Side-chain replacements in a minibinder against the 14 kDa zinc-binding protein

The binder covered a surface of the eukaryotic 14 kDa zinc-binding protein that ran from a charged N-terminal helix, across a second helix bearing nonpolar residues and lysines, to a largely hydrophobic patch formed by loops.

Target sequence: MSSEKEAALRRLDDSPTIFDKIIKKEIPSTVVYEDEKVLAFRDINPQAPTHILIIPKVKDGLTGLAKAEERHIEILGYLLYVAKVVAKQEGLEDGYRVVINDGPSGCQSVYHIHVHLLGGRQMNWPPG

Starting sequence of the 90-residue minibinder: QSLEELKEEFFQLMTEFMKARYPNMDVKAFRKFMEELFEEMEDEGPDYAFVELKELYAVHGQPSPELRKKIDKVKEKLKKKVNEKRAANQ

Predicted complex (target, then binder):
């Protein structure tokens, strides 16, 4: 295993990610919703006219959905609830898609759980 | 070229990248982020710290090809210099 891959693996356990820097406002973002538990901000490379990322402010070991435990049920449910609130604020009356990417095959690029809210166009079926 | 000069050059290029997306960004806050990145490079090695650059690009998109070329050139010089410093410190 290369030193680059070993370093990446050490970092992926529960280390801070770029999302922690966005929460701390060290990295700019366009925030659309924020409360004590959750931050939602626009994806700058949108895959739909509305593309918003919704994250818990406290990771609590949720590097991805596969790491969820029973104690995470409430925050996971709340992330979906915030997606619904934000979808209404964004005028997505005709519907939207909610996506959680998990792992390399799911195309997860930041290992801090995040919900994608996609809308403002006809979504394709099947996904991917 | 000193390590500190390379850090400043890298900061300026990364600020140029971020300002293209966020013209009114808080540059002081971004300097704090970059200083934390440089500390991680020295403490944990460049490859550890550069995971955050990959995440930054994933979230904020790629720089233009021209800017990316300049960034990558300075990034490789930084990596070499930091690795030399870390090796000397044993």
């Amino acid at each position: 295993m290369s030193s680059e891959k070993e370093a990446a693996l050490r970092r992926l356990d529960d280390s801070p990610t770029i999302f922690d820097k966005i929460i701390k406002k060290e990295i700019p973002s366009t925030v659309v919703y924020e409360d004590e538990k959750v931050l939602a901000f626009r994806d700058i490379n949108p895959q739909a006219p509305t593309h918003i990322l919704i994250i818990p402010k406290v990771k609590d070991g949720l590097t991805g959905l596969a790491k969820a435990e029973e104690r995470h049920i409430e925050i996971l449910g709340y992330l979906l609830y915030v997606a619904k609130v934000v979808a209404k604020q964004e005028g997505l009356e005709d519907g939207y898609r909610v996506v959680i990417n998990d792992g390399p095959s799911g195309c997860q690029s930041v290992y801090h759980i995040h919900v994608h809210l996609l809308g403002g166009r006809q979504m394709n079926w099947p996904p991917g | 070229q000193s390590l500190e000069e390379l850090k400043e050059e890298f900061f300026q290029l990364m600020t140029e990248f971020m300002k293209a997306r966020y013209p009114n960004m808080d540059v002081k806050a971004f300097r704090k982020f970059m200083e934390e990145l440089f500390e991680e490079m020295e403490d944990e090695g460049p490859d550890y710290a550069f995971v955050e650059l990959k995440e930054l690009y994933a979230v904020h998109g790629q720089p233009s090809p021209e800017l990316r070329k300049k960034i990558d050139k300075v990034k490789e010089k930084l990596k070499k210099k930091v690795n030399e410093k870390r090796a000397a410190n044993q």

All structures and binding effects were computed, not measured, and may be mistaken. Binder helices 2 and 3 formed most of the starting interface, with helix 1 and the following loop at one edge and helix 4 at the other. Each step made one replacement in the parent sequence, meaning the best design up to that point, and was compared with it.

Step 1. The affinity prediction for p.Tyr48Leu was a large decline from the parent sequence. Tyr48, in binder helix 3, had rested against target Arg10 and Arg11, with a backbone hydrogen bond to Arg11 and a further hydrogen bond to target Ser15. The variant could not be placed reliably on the target. Leucine lacks both the flat ring and the hydroxyl, a combination that probably suited this site.

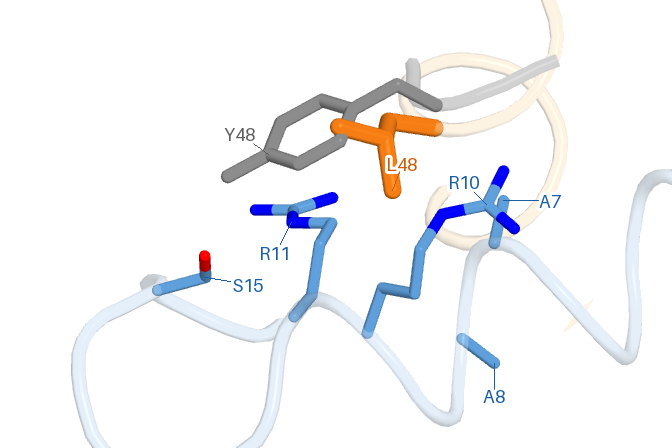
Binder replacement p.Tyr48Leu, with the old side chain in gray, the new one in orange, and target Ala7, Ala8, Arg10, Arg11 and Ser15 in blue. These views use one predicted model apiece and draw its polar contacts as dashes; a bond that most other predictions lack is treated as absent in the text.

Step 2. For variant p.Glu36Lys, predicted target affinity was far lower than for the parent sequence. Glu36, in binder helix 2, had formed a salt bridge with target Lys21 while lying near the like-charged target Glu26. No dependable complex emerged with lysine. The result suggested that attraction to Lys21 mattered more than relief from the neighboring acid.

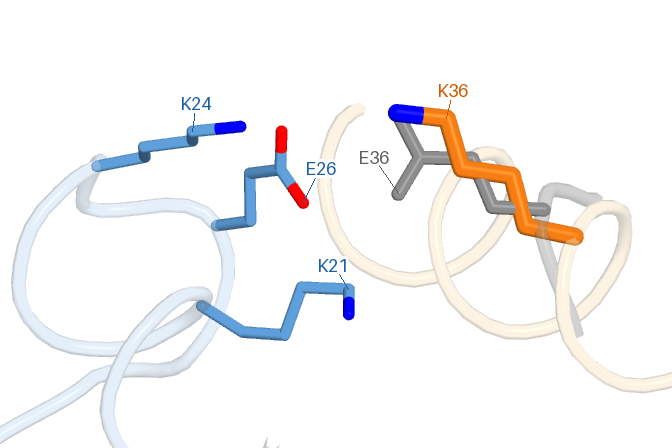
Binder replacement p.Glu36Lys with target Lys21, Lys24 and Glu26.

Step 3. The p.Asp47Glu variant was expected to bind much more weakly than the parent sequence. Asp47, in binder helix 3, had lain against target Glu4 despite their shared negative charge. Glutamate keeps that charge and reaches farther, which may have worsened repulsion or crowding. The variant's placement was uncertain, however, and the contacts did not explain so large an effect.

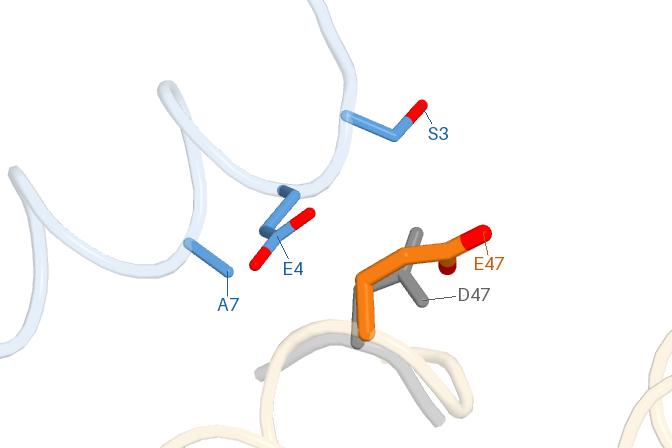
Binder replacement p.Asp47Glu with target Ser3, Glu4 and Ala7.

Step 4. In this binder, p.Tyr22Ile sharply reduced predicted binding relative to the parent sequence. From the loop after binder helix 1, Tyr22 had spanned target Pro28, Ser29 and Ile44. No trustworthy arrangement was found for the variant. Aromatic rings stack well on proline, and the shorter, branched isoleucine probably could not cover the same area.

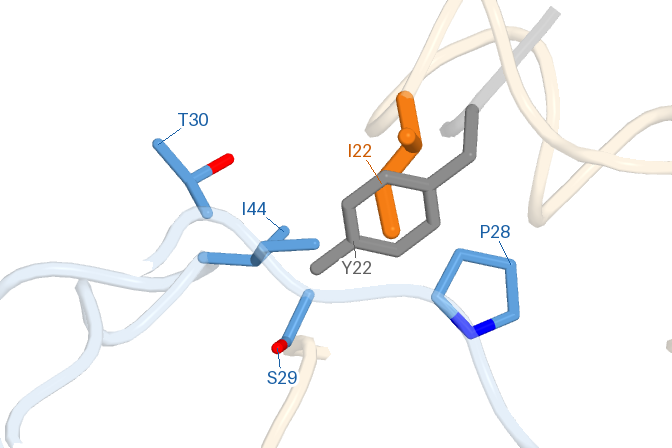
Binder replacement p.Tyr22Ile with target Pro28, Ser29, Thr30 and Ile44.

Step 5. Introducing p.Tyr48Glu into the parent sequence gave a steep decline in computed binding. An acid might have seemed a natural partner for target Arg10 and Arg11, but the variant had no well-defined position on the target. Complementary charge apparently could not substitute for the binder tyrosine's packing against those arginines and its hydrogen bond to target Ser15.

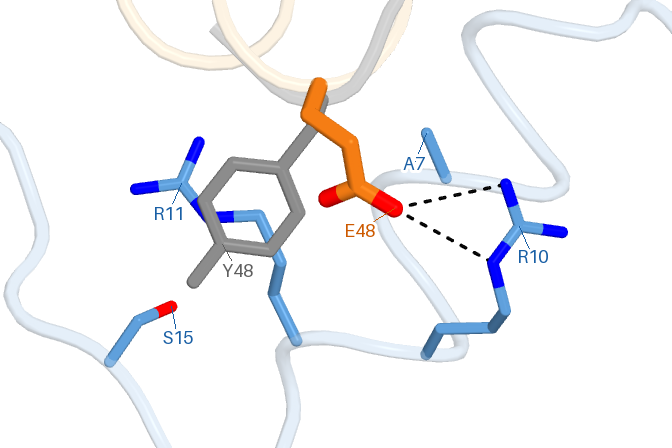
Binder replacement p.Tyr48Glu with target Ala7, Arg10, Arg11 and Ser15.

Step 6. The affinity prediction for p.Glu40Gln was a large drop from the parent sequence. Glu40, in binder helix 2, had made a salt bridge with target Arg11. Glutamine is nearly the same size and can still form hydrogen bonds, but it is neutral. Although its contacts could not be established, the comparison pointed to the negative charge as the useful feature.

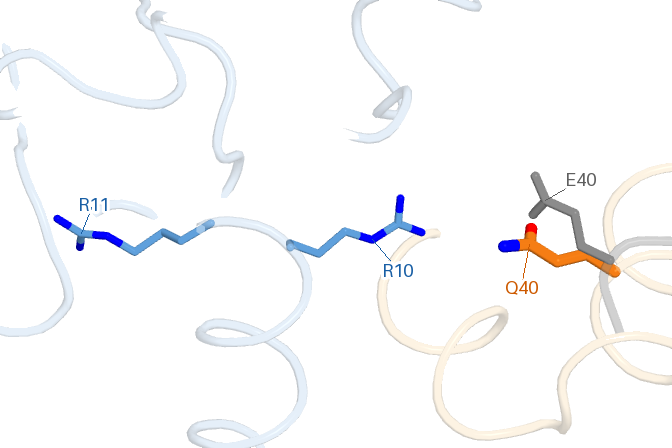
Binder replacement p.Glu40Gln with target Arg10 and Arg11.

Step 7. For variant p.Lys79Tyr, modelled affinity was lower than for the parent sequence. Lys79 had linked binder helix 4 to the target through a salt bridge with Glu4, and the variant's binding geometry was unresolved. Tyrosine cannot form that ion pair. The lysine may also have tempered the repulsion between target Glu4 and binder Asp47.

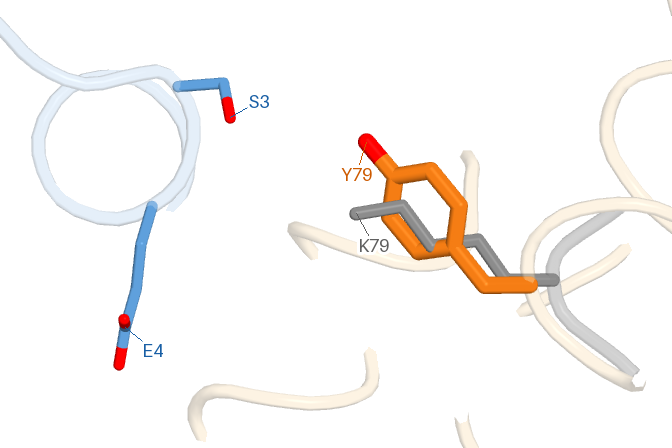
Binder replacement p.Lys79Tyr with target Ser3 and Glu4.

Step 8. The p.Glu36Arg variant was expected to bind more weakly than the parent sequence. The predicted loss was less severe than with lysine, but again no reliable complex was obtained. Both replacements put a positive charge where the binder's acid had paired with target Lys21, strengthening the inference that this position needed a negative one.

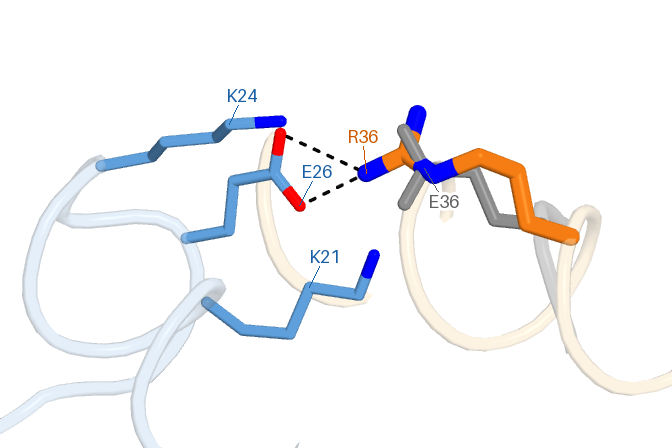
Binder replacement p.Glu36Arg with target Lys21, Lys24 and Glu26.

Step 9. In this binder, p.Tyr48Trp greatly reduced predicted binding relative to the parent sequence. Tryptophan retained an aromatic face for target Arg10 and Arg11, but it is bulkier and has no hydroxyl to offer target Ser15. Its placement remained doubtful. Together with leucine and glutamate, it suggested that the site favored tyrosine's particular shape and hydrogen bonding.

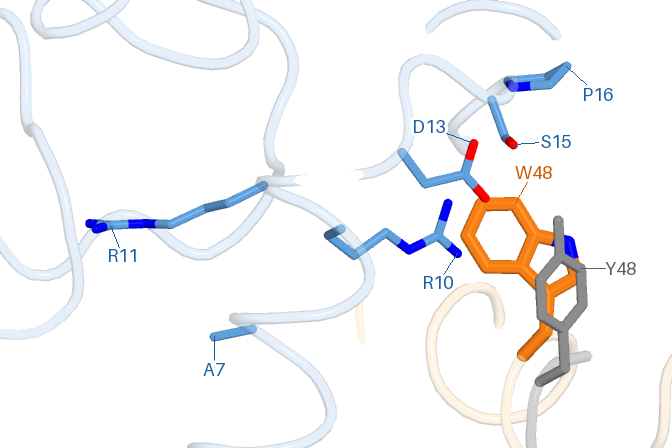
Binder replacement p.Tyr48Trp with target Ala7, Arg10, Arg11, Asp13, Ser15 and Pro16.

Step 10. Introducing p.Phe30Ala into the parent sequence brought a large decline in modelled binding. Phe30, in binder helix 2, had made a hydrophobic contact with target Ile27. The alanine variant could not be positioned with confidence. Cutting the side chain back to a methyl group probably left a gap beside Ile27 and may have loosened the binder's own packing.

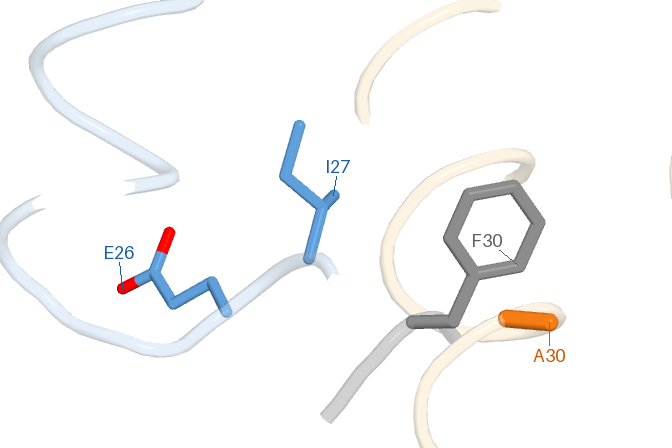
Binder replacement p.Phe30Ala with target Glu26 and Ile27.

Step 11. The affinity prediction for p.Phe33Arg was a steep fall from the parent sequence, which was still the starting design. Phe33, in binder helix 2, had nestled among target Ile18, Lys21, Glu26 and Ile27. The variant yielded no credible bound arrangement. Arginine could in principle pair with Glu26, but placing its charge between two isoleucines and beside a lysine was probably too costly.

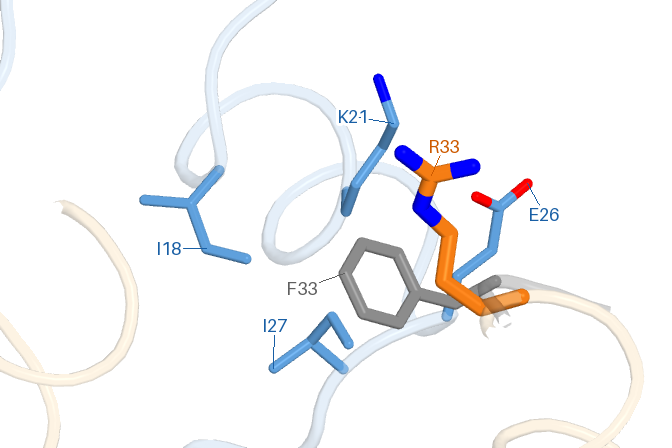
Binder replacement p.Phe33Arg with target Ile18, Lys21, Glu26 and Ile27.

Step 12. For variant p.Met18Ile, predicted affinity was higher than for the parent sequence, and the replacement was carried forward. At this position in binder helix 1, methionine and isoleucine both lay against target Pro28, while binder Met25 lost its contact with that proline in the variant. The contacts alone did not explain the gain. Isoleucine, being less flexible, may have given up less freedom on binding.

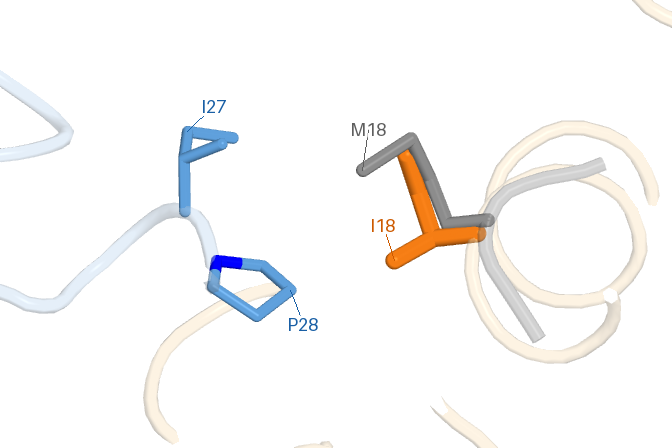
Binder replacement p.Met18Ile with target Ile27 and Pro28.

Step 13. The p.His60Met variant was expected to bind more tightly than the parent sequence and became the new parent. His60, in binder helix 3, had touched target Ile27 in the starting design and, after step 12, formed a hydrogen bond to the backbone of target Pro28. Methionine only grazed target Ile27, Pro28, Ile44 and Asn45, so new packing hardly accounted for the result. Removing a polar ring from mostly nonpolar surroundings may have outweighed the lost bond.

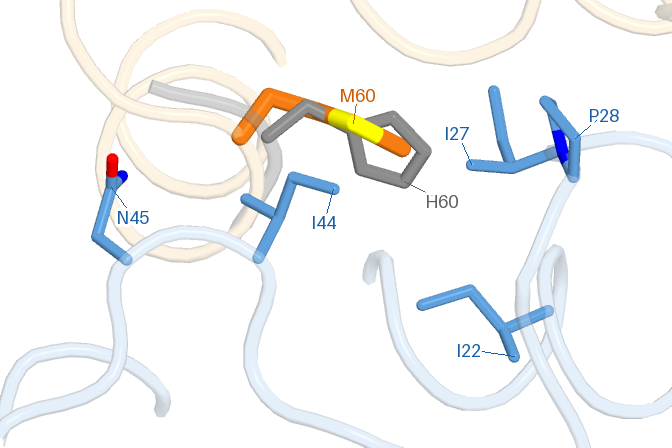
Binder replacement p.His60Met with target Ile22, Ile27, Pro28, Ile44 and Asn45.

Step 14. In this binder, p.Glu52Ile reduced predicted binding relative to the parent sequence and was not retained. Glu52, in binder helix 3, had contacted target Arg11 and Lys21 and formed a salt bridge with Arg11, whereas isoleucine met only target Thr17. Binder Tyr48 gained a hydrogen bond to the backbone of target Pro16, but lost its packing against target Arg10 and its backbone hydrogen bond to Arg11. Binder Glu44 also lost its salt bridge with Arg10. Isoleucine, which branches close to the backbone, may have unsettled this network around the arginines.

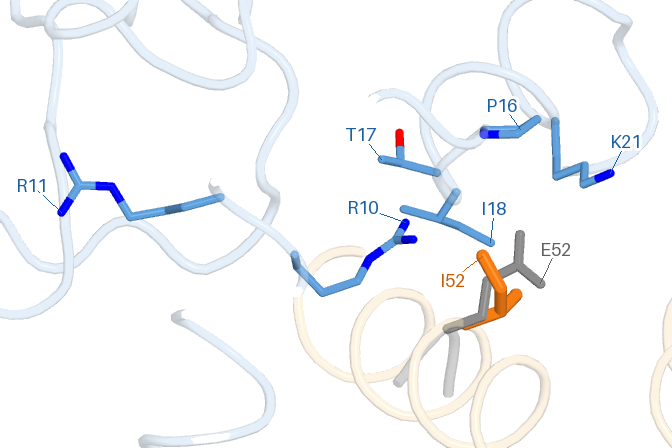
Binder replacement p.Glu52Ile with target Arg10, Arg11, Pro16, Thr17, Ile18 and Lys21.

Step 15. Introducing p.Phe30Ile into the parent sequence caused a large decline in computed binding, so phenylalanine stayed. The modelled complex was too uncertain to show whether the contact with target Ile27 survived. Since isoleucine and alanine both fared poorly, nonpolar character alone appeared insufficient, and the reach or flatness of the ring probably mattered.

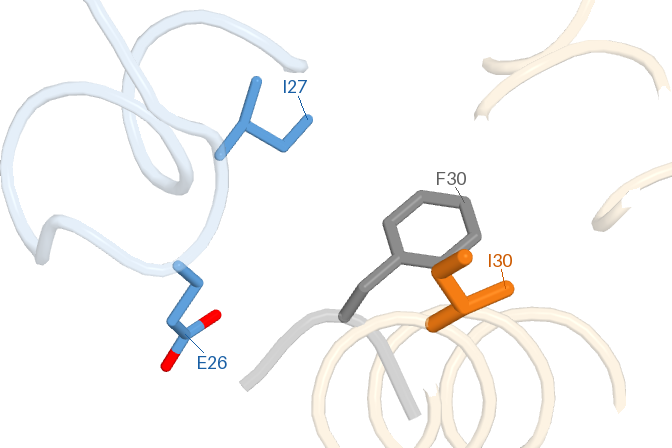
Binder replacement p.Phe30Ile with target Glu26 and Ile27.

Step 16. The affinity prediction for p.Glu52Leu was an improvement over the parent sequence, and the replacement was kept. Leucine gave up the salt bridge with target Arg11 and the contact with target Lys21, but still leaned on Arg11 and also reached target Thr17. Unlike isoleucine, it left the contacts of binder Glu44 and Tyr48 intact. The charge here therefore seemed dispensable, provided the shape fitted. Leucine branches farther from the backbone and is better suited to helices, which may explain the difference between the isomers.

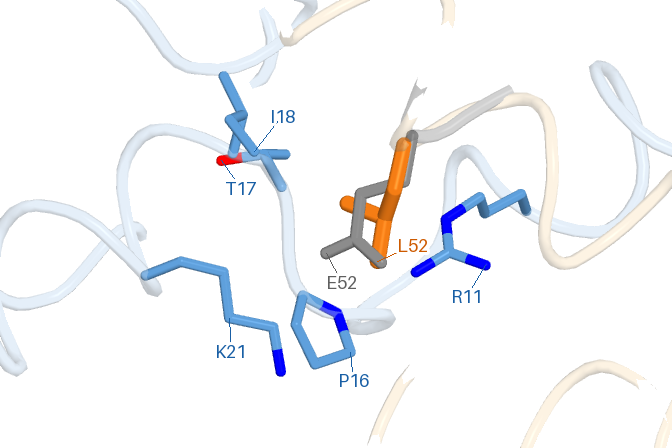
Binder replacement p.Glu52Leu with target Arg11, Pro16, Thr17, Ile18 and Lys21.

The best design overall was p.Met18Ile/p.Glu52Leu/p.His60Met. It was predicted to bind far better than the starting design, and its interface was modelled with confidence.

Final sequence: QSLEELKEEFFQLMTEFIKARYPNMDVKAFRKFMEELFEEMEDEGPDYAFVLLKELYAVMGQPSPELRKKIDKVKEKLKKKVNEKRAANQ

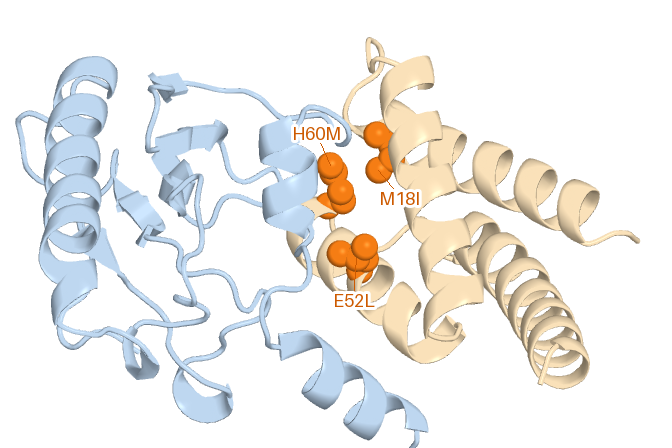
The final complex, with the target in pale blue, the binder in pale orange, and the side chains from p.Met18Ile/p.Glu52Leu/p.His60Met as orange spheres.

The predictions favored a binder built on aromatic anchors: Tyr48 against target Arg10, Arg11 and Ser15, Phe30 and Phe33 around target Ile27, and Tyr22 over target Pro28 and Ile44. They also favored complementary charges, with binder Glu36, Glu40 and Lys79 facing target Lys21, Arg11 and Glu4, respectively, although the Lys79 pair was absent from the final model. Binder Glu44, Val51, Glu55, Leu56 and Val59 were among the other interface residues, but their preferences went untested.

The predicted gains came from nonpolar side chains near the anchors, namely isoleucine at binder position 18, leucine at 52 and methionine at 60. The changes to avoid, on the same evidence, were removing an aromatic anchor, enlarging Tyr48 to tryptophan, reversing the charge at 36, removing it at 40 or 79, lengthening Asp47 to glutamate, and placing isoleucine at 52.